The surface our binder covers runs across helices, strands and loops, mixing aromatic side chains with acidic and basic ones. It belongs to a bacterial DNA polymerase beta domain-containing protein, and the binder is an antibody Fv. Every structure and every change in binding here is a prediction, not a measurement.

Here is the target: MQEREVQQHLKTITDTIVREFQPEKIILFGSWAWGTPGPDSDVDLFVIKETTQSTRGVARDIDGALWGRRVPLDILVYTPTGVKRRLDRGDFFVRDVIQKGKVLYERS

And here is the starting Fv: VH: EVQLVESGGGLIQPGGSLRLSCAASGFNISEDYMSWVRQAPGKGLEWVSVIAYNGETYYADSVKGRFTISRDNSKNTLYLQMSSLRAEDTAVYYCARIEFRKFDYWGQGTMVTVSS VL: DIQMTQSPFTLSASVGDRVTITCRASQSDGDLLNWYQQKPGKAPKLLIYAVNKLQSGVPSRFSGSESGTDFTLTISSLQPEDFATYYCQQHDGTTITFGQGTKVEIK

Here is the predicted structure of the unmutated complex.
Amino acid sequence: MQEREVQQHLKTITDTIVREFQPEKIILFGSWAWGTPGPDSDVDLFVIKETTQSTRGVARDIDGALWGRRVPLDILVYTPTGVKRRLDRGDFFVRDVIQKGKVLYERS
Amino acid sequence: EVQLVESGGGLIQPGGSLRLSCAASGFNISEDYMSWVRQAPGKGLEWVSVIAYNGETYYADSVKGRFTISRDNSKNTLYLQMSSLRAEDTAVYYCARIEFRKFDYWGQGTMVTVSS
Amino acid sequence: DIQMTQSPFTLSASVGDRVTITCRASQSDGDLLNWYQQKPGKAPKLLIYAVNKLQSGVPSRFSGSESGTDFTLTISSLQPEDFATYYCQQHDGTTITFGQGTKVEIK
């Protein structure tokens, strides 16, 4: 899939997530954000959402709401507190997402 | 096609030093996390070390202070400098690429035997 | 550090059987768990990432699931080529941890 097509799908996907889940932030990470994507590379989304539900359950709900999407997606969900906890523990993968990721949406 | 080829293994006495190499092709190691994972004969996988794209390094407690991960981006090659080797370090050493917490490509491994 | 306990250590099964391997993590904080297959004399191969997503080229008989801190790899109908050792793997902070492994033996 060409880069222009991915960007068009990303806007639609981002708008759907924002409308239906009201996240705090959506960050693109991985090869589409900072690497060399191939034609089969997944689009990696890091969604920060305040919730009392299981974050893996919310990720499944987001994935389900995007049924019939035209791009392969990987969806990760963290609460703001979960992000802080990971960063306080020195989690360099979460740090990379926050520092190098491309912010697609941020509330106010 | 992504390939990782380890070399430099062999027999060494306790207290000795050895440098392992991992030649990468099909991607630039400067853009990814690169890691060493080892496996003692008949045992499970044990993470050893990782080097980030920005040069930061992390080590398992069992090897801190004795092993140094490094790379030469111009040669697209990852290294593991091992010193103060112990019998417990005897293992097959794998080079692997990490894409966001997952080891998606592995080399064939190179055997290090530490024995008197 | 996250501790992961993999069970069983060894299992024997026949071709066609449903096989289930469990990995229990000491914490479940939205973290990702991956599964690898290793055949004798070969390097490990990524099977499943992010708990339940199949790596490209992996047959659909493999699946992953979770419940709390328990993560499960399932082979719905065991094939002769599935004789191997399976490892779970997780990342926490500055450390990366593998389970002890489960050897699947075909009767």

Numbering is sequential along each chain. I call antibody residues heavy-chain or light-chain, and residues with neither label are the target's. Each mutant is compared with the baseline, the best design so far.

We begin with heavy-chain A to R at position 52, plus light-chain G to D at position 30 and N to D at position 52. These are predicted to leave the binder binding more tightly. Both position 52 residues previously lack steady contacts. Now the arginine packs on F92 and forms a salt bridge with D96, despite nearby R95, while light-chain D52 pairs with R60, replacing light-chain E66 there. Light-chain D30, like the glycine, only grazes the target. Matching charges plausibly helps, though no substitution is isolated. This becomes the baseline.

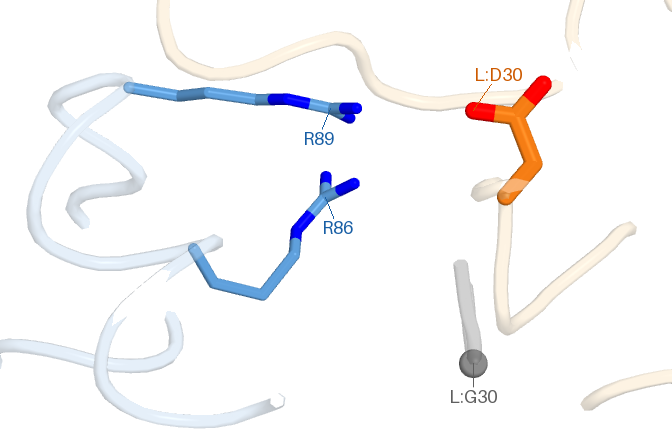
Light-chain G to D at position 30 near R86 and R89, with the old binder overlaid on the new pose, the old residue gray, the new orange and the target blue. These views use one predicted model apiece and draw its polar contacts as dashes; some don't hold up in repeat predictions, and the text doesn't count them.

Next come heavy-chain R back to A at position 52 and light-chain H to Q at position 91, in CDR-L3. This variant shows reduced predicted binding. The alanine gives up F92 and D96. The histidine has a backbone hydrogen bond with R86 and packs on D91 and F93, whereas glutamine packs only on F92. Either loss could matter, and the baseline stays.

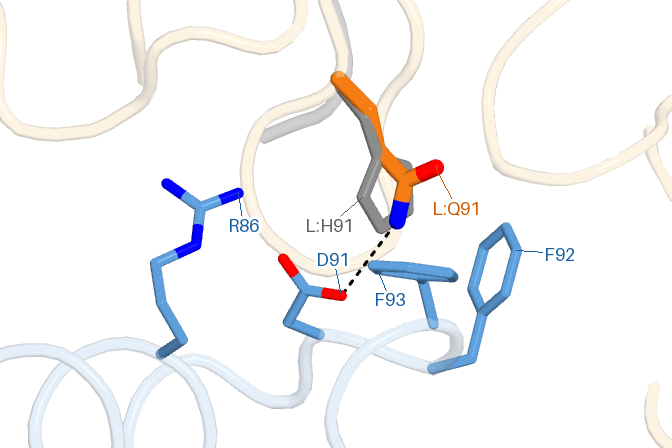
Light-chain H to Q at position 91, with R86, D91, F92 and F93.

Now take heavy-chain R to K at position 101 and light-chain D to E at position 31. In this model, they appear to leave the binder better at binding. The CDR-H3 lysine does what arginine does, hydrogen bonding to Y78, pairing with D91 and packing on F93, still near the positive R86. Either light-chain acid just brushes the target. The contacts don't explain the gain, but both substitutions enter the baseline.

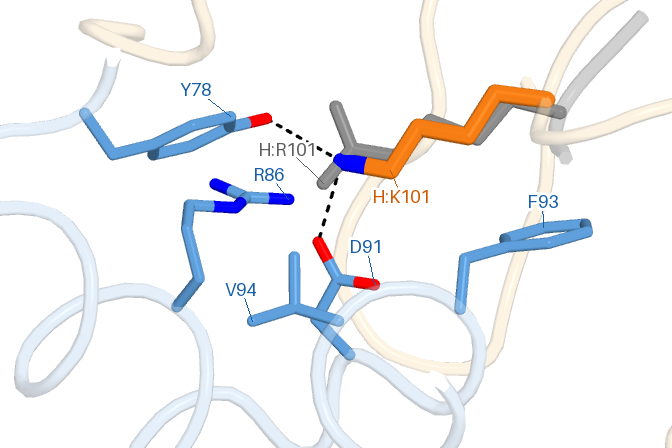
Heavy-chain R to K at position 101, with Y78, R86, D91, F93 and V94.

We try heavy-chain Y to D at position 33, with light-chain L to W at position 32 and D to W at position 92. The binder is predicted to bind less tightly. The CDR-H1 tyrosine packs on F92 and F93 and hydrogen bonds to D96, while aspartate hardly reaches F92. Light-chain W32 keeps L76 and adds Y78 and F93, but light-chain W92 trades a salt bridge with R89 for packing. The added bulk apparently cannot repay the losses, so we keep the baseline.

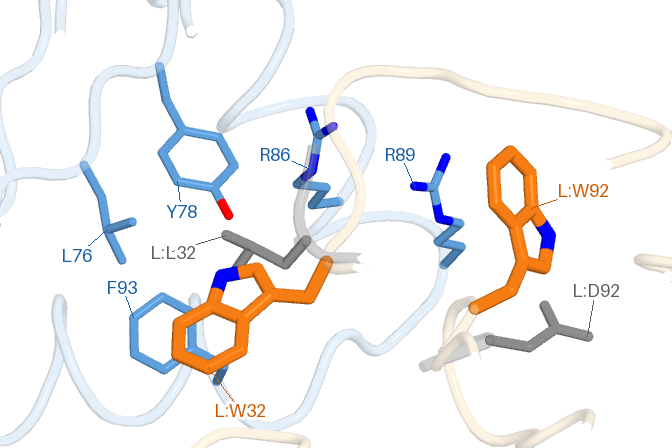
Light-chain L to W at position 32 and D to W at position 92, with L76, Y78, R86, R89 and F93.

Staying in the light chain, we make L to V at position 33 and D to Y at position 92. Predicted binding is reduced. Neither residue at position 33 makes steady contact. Tyrosine packs on R89 and hydrogen bonds to it, but cannot balance its charge, and heavy-chain K101 loses Y78. I infer that R89 prefers an acid, though an indirect effect of the valine remains possible. The baseline holds.

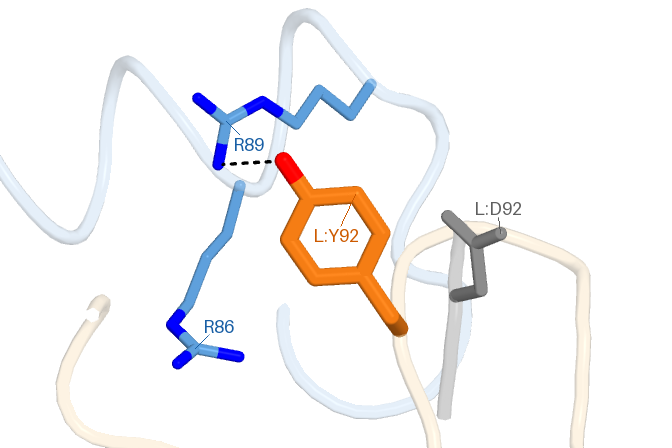
Light-chain D to Y at position 92, with R86 and R89.

Consider heavy-chain F to H at position 100 with light-chain H to Q at position 91. The modelled binder appears worse at binding. The CDR-H3 phenylalanine lies against F29, L76, F93 and V97. Histidine, being more polar, hydrogen bonds to D44 and lets go of L76 and V97. The glutamine again keeps only F92. Poorer packing at either site could be responsible, and neither substitution is kept.

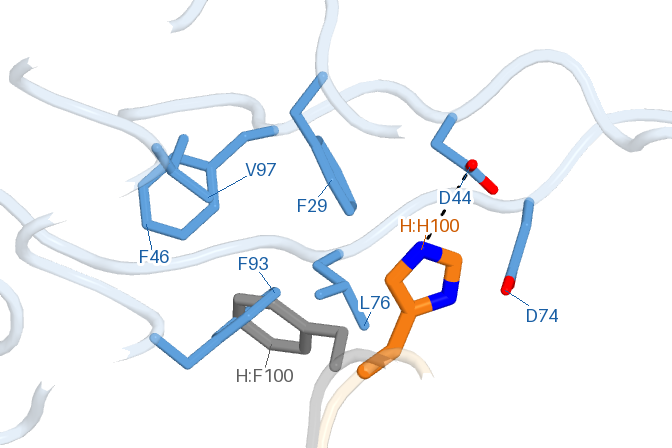
Heavy-chain F to H at position 100, with F29, D44, F46, D74, L76, F93 and V97.

Then we have heavy-chain Y to H at position 58 and light-chain D to A at position 29. The binder is expected to bind about as tightly as before. The CDR-H2 histidine preserves packing on F92 but loses the hydrogen bond to R95, and alanine gives up a salt bridge with R85. Those links may be dispensable, or offset by heavy-chain K102 newly pairing with D74. The baseline is unchanged.

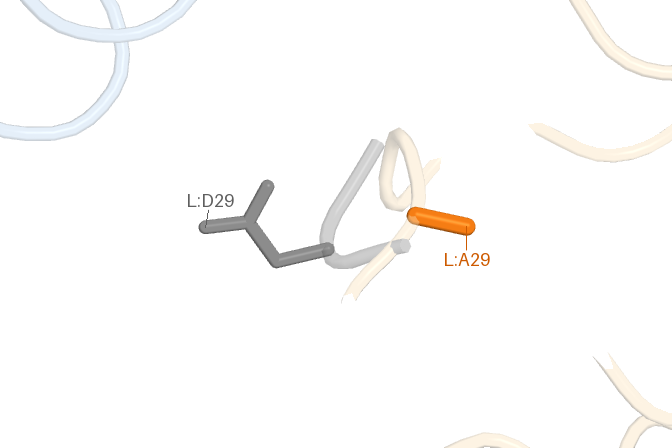
Light-chain D to A at position 29, with the old binder overlaid on the new pose and no target residue near enough to draw.

Our next mutant has heavy-chain E to H at position 99 and F to A at position 100, plus light-chain D to E at position 52. It shows essentially unchanged predicted binding. Alanine retains only F29 from the phenylalanine's hydrophobic patch. However, histidine replaces an acid sitting near the acidic D44 and hydrogen bonds to it, while light-chain E52 still pairs with R60. Relieved repulsion may compensate for lost packing, so the phenylalanine is not indispensable in every setting. We stay with the baseline.

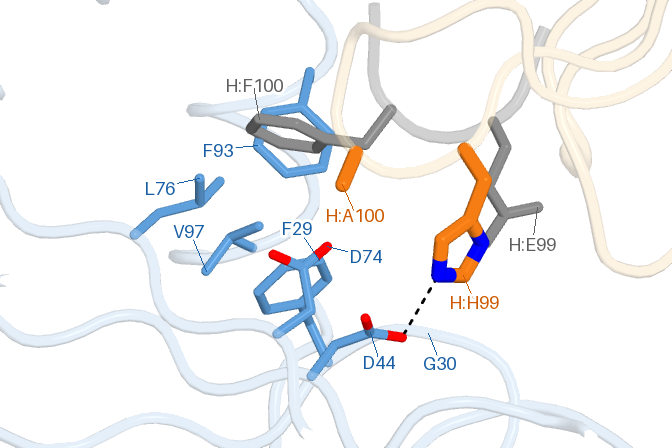
Heavy-chain E to H at position 99 and F to A at position 100, with F29, G30, D44, D74, L76, F93 and V97.

We turn to heavy-chain Y to M at position 33, with light-chain V to I at position 51 and T to S at position 94. In the model, these appear to make a worse binder. Methionine preserves packing on F92 and F93 but has no hydroxyl for D96. Isoleucine packs on R56 as valine does, and serine loosens threonine's contact with G90. Both replacements of the tyrosine lose D96, suggesting that its hydrogen bond matters. The baseline stands.

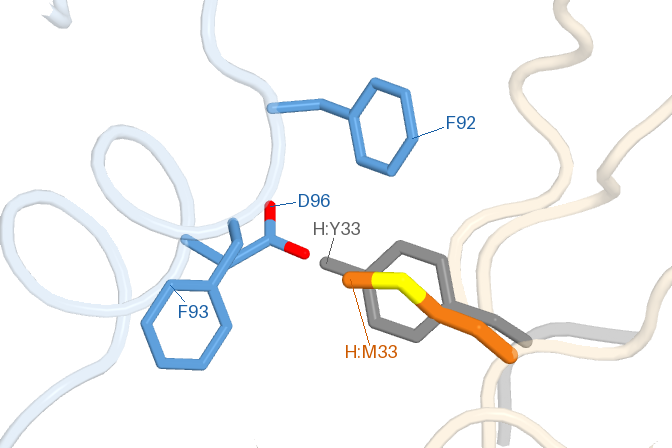
Heavy-chain Y to M at position 33, with F92, F93 and D96.

Now come heavy-chain Y to V at position 58 and F to M at position 100, with light-chain D to W at position 30. The binder is predicted to bind far less tightly. Valine keeps F92 but loses R95. Methionine keeps F29 and F93 but exchanges L76 and V97 for the acidic D44 and D74. In this baseline, light-chain D30 hydrogen bonds to Y78 and pairs with R86, and tryptophan does neither. The blame cannot be apportioned, and we keep none of them.

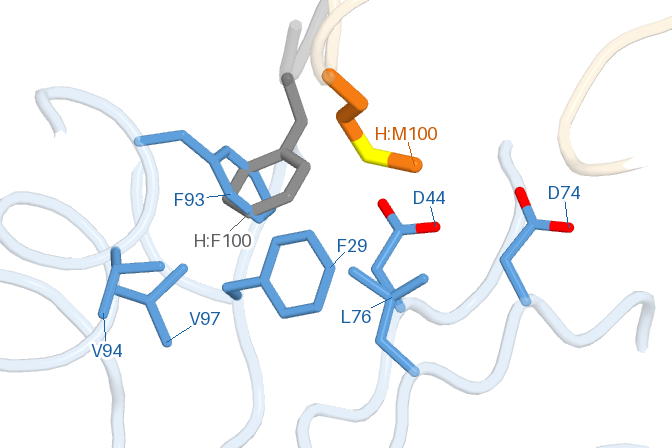
Heavy-chain F to M at position 100, with F29, D44, D74, L76, F93, V94 and V97.

In CDR-H2, we make heavy-chain Y to V at position 53 and N to S at position 54. This variant shows improved predicted binding. The tyrosine packs on D96 and K100, yet valine merely skims K100, and position 54 has no steady contact either way. Elsewhere, heavy-chain F100 gains F46 and V94. Perhaps the smaller residues let CDR-H3 settle more fully, although that is an inference. This is our new baseline.

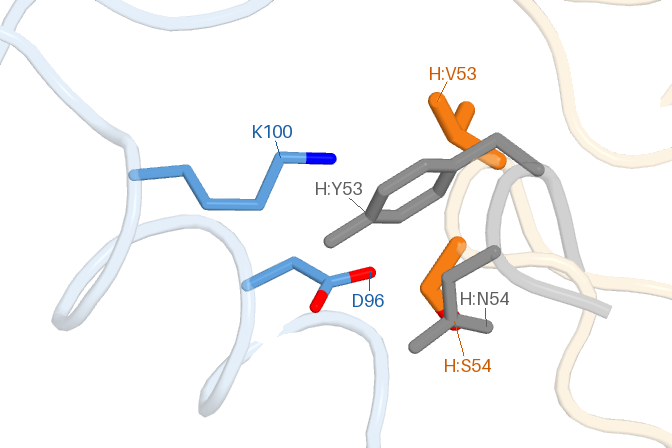
Heavy-chain Y to V at position 53 and N to S at position 54, with D96 and K100.

On that background, take heavy-chain F to H at position 100 and light-chain D to Y at position 92. The model suggests a far worse binder. Histidine bonds to D44 and keeps F29 and F93, but abandons F46, L76, Y78, V94 and V97. Tyrosine packs on R89 in place of the salt bridge. Hydrophobic and ionic losses plausibly add up, and the baseline remains.

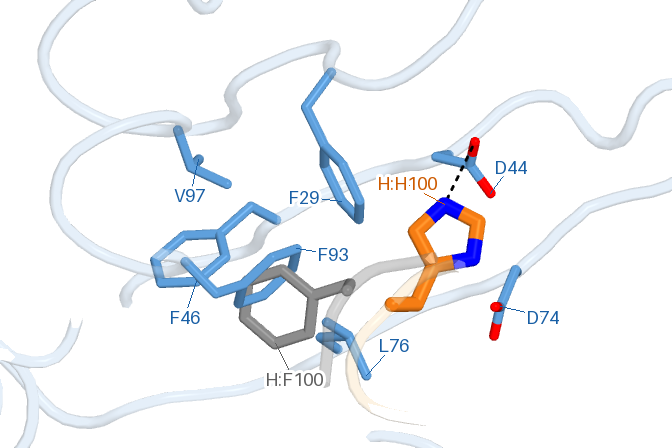
Heavy-chain F to H at position 100, with F29, D44, F46, D74, L76, F93 and V97.

Next are heavy-chain E to R at position 99 and F to H at position 100, with light-chain D to T at position 29. Binding is expected to be much weaker. Arginine removes the like charge near D44 but finds no steady partner. Histidine bonds to D44 and D74, keeping only F29 of the old patch. Light-chain position 29 goes from no steady contact to grazing R85 and R86. We retain the baseline.

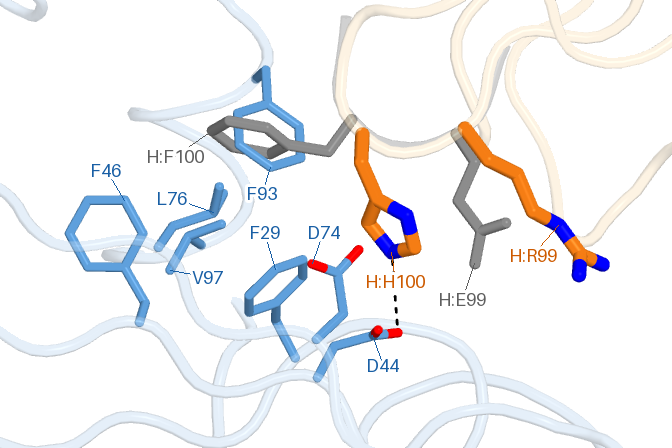
Heavy-chain E to R at position 99 and F to H at position 100, with F29, D44, F46, D74, L76, F93 and V97.

We revisit heavy-chain F to H at position 100 with light-chain H to Q at position 91. The variant shows greatly reduced predicted binding. The new histidine again bonds to D44 and sheds much of the patch. Glutamine hydrogen bonds to D91 and keeps F92, but loses R86 and F93. The drop is larger than before, perhaps because this baseline's phenylalanine has more packing to lose. Neither substitution stays.

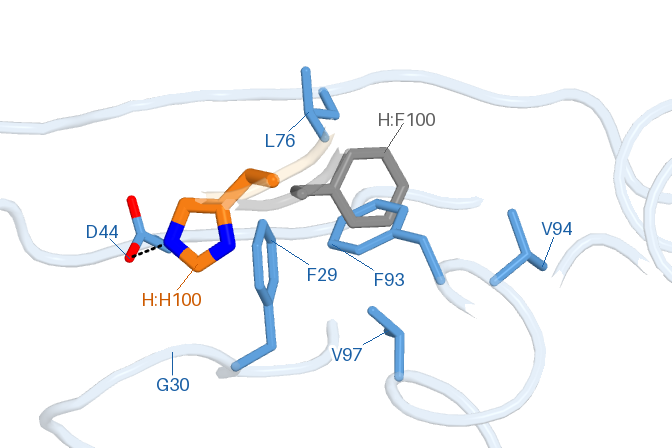
Heavy-chain F to H at position 100, with F29, G30, D44, L76, F93, V94 and V97.

Now consider heavy-chain E to S at position 31 and light-chain K to T at position 53. In this model, the binder appears worse at binding. The CDR-H1 glutamate packs on G35 and T36 and hydrogen bonds to T36, where serine scarcely touches. The CDR-L2 lysine pairs with D74 and bonds to the I75 backbone, and threonine does neither. Both replacements seem too short to reach, so the baseline holds.

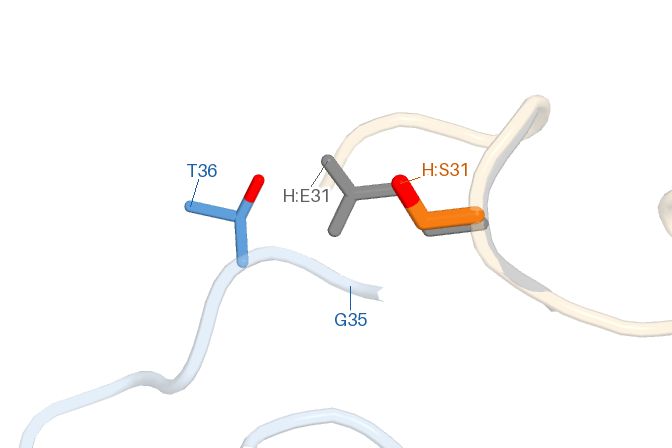
Heavy-chain E to S at position 31, with G35 and T36.

We also try heavy-chain E to R at position 99 and F to H at position 100 on their own. They are predicted to leave the binder binding far less tightly. Arginine again has no steady partner, and histidine trades most of the hydrophobic packing for bonds to D44 and D74. So the large predicted loss does not require the light-chain threonine that accompanied this pair earlier. The baseline stays.

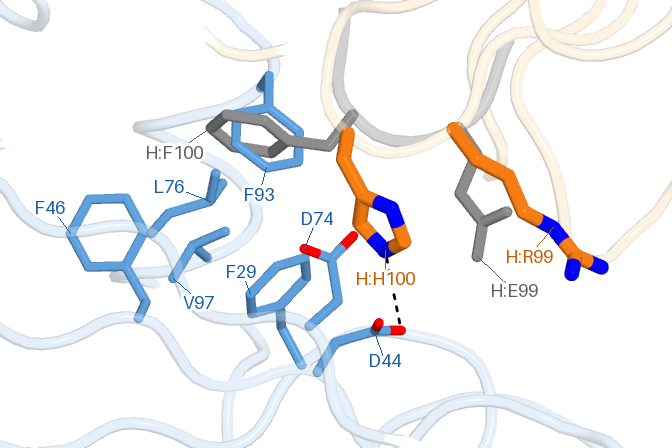
Heavy-chain E to R at position 99 and F to H at position 100, with F29, D44, F46, D74, L76, F93 and V97.

The best design overall carries heavy-chain R52, V53, S54 and K101 with light-chain D30, E31 and D52. It is predicted to bind far better than the start, and its modelled interface is confident.

Here is its sequence: VH: EVQLVESGGGLIQPGGSLRLSCAASGFNISEDYMSWVRQAPGKGLEWVSVIRVSGETYYADSVKGRFTISRDNSKNTLYLQMSSLRAEDTAVYYCARIEFKKFDYWGQGTMVTVSS VL: DIQMTQSPFTLSASVGDRVTITCRASQSDDELLNWYQQKPGKAPKLLIYAVDKLQSGVPSRFSGSESGTDFTLTISSLQPEDFATYYCQQHDGTTITFGQGTKVEIK

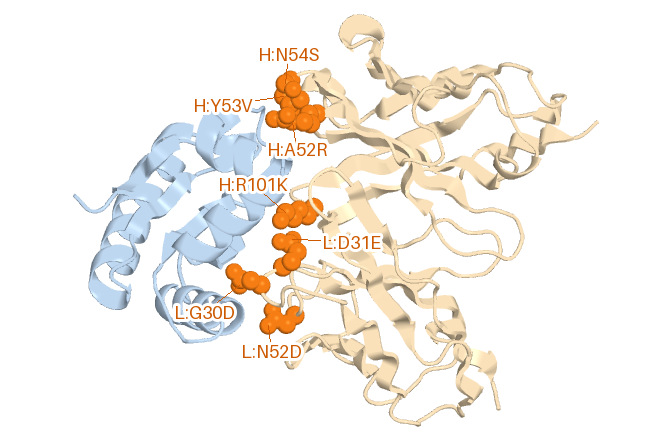
The final complex, with the target pale blue, the binder pale orange and side chains that differ from the start as orange spheres.

So what does this target want? Remembering that substitutions always came in groups, the predictions favor phenylalanine at heavy-chain position 100, against F29, F46, L76, Y78, F93, V94 and V97. Around F92 and F93, they favor rings at heavy-chain position 58 and light-chain position 91, plus heavy-chain Y33, whose hydroxyl reaches D96.

Around that core, they favor complementary charges: heavy-chain R52 for D96, heavy-chain K101 for D91, light-chain K53 for D74, and acids at light-chain positions 30, 31, 52 and 92 for R56, R86, R60 and R89, respectively. They also favor a long polar side chain at heavy-chain position 31 and smaller residues at heavy-chain positions 53 and 54.

They argue against replacing the acids at light-chain positions 30 and 92 with aromatics, against glutamine at light-chain position 91, and against histidine or methionine at heavy-chain position 100. Alanine there breaks even in a mutant where a neighboring histidine engages D44, but none of the replacements tried improves on phenylalanine in predicted binding.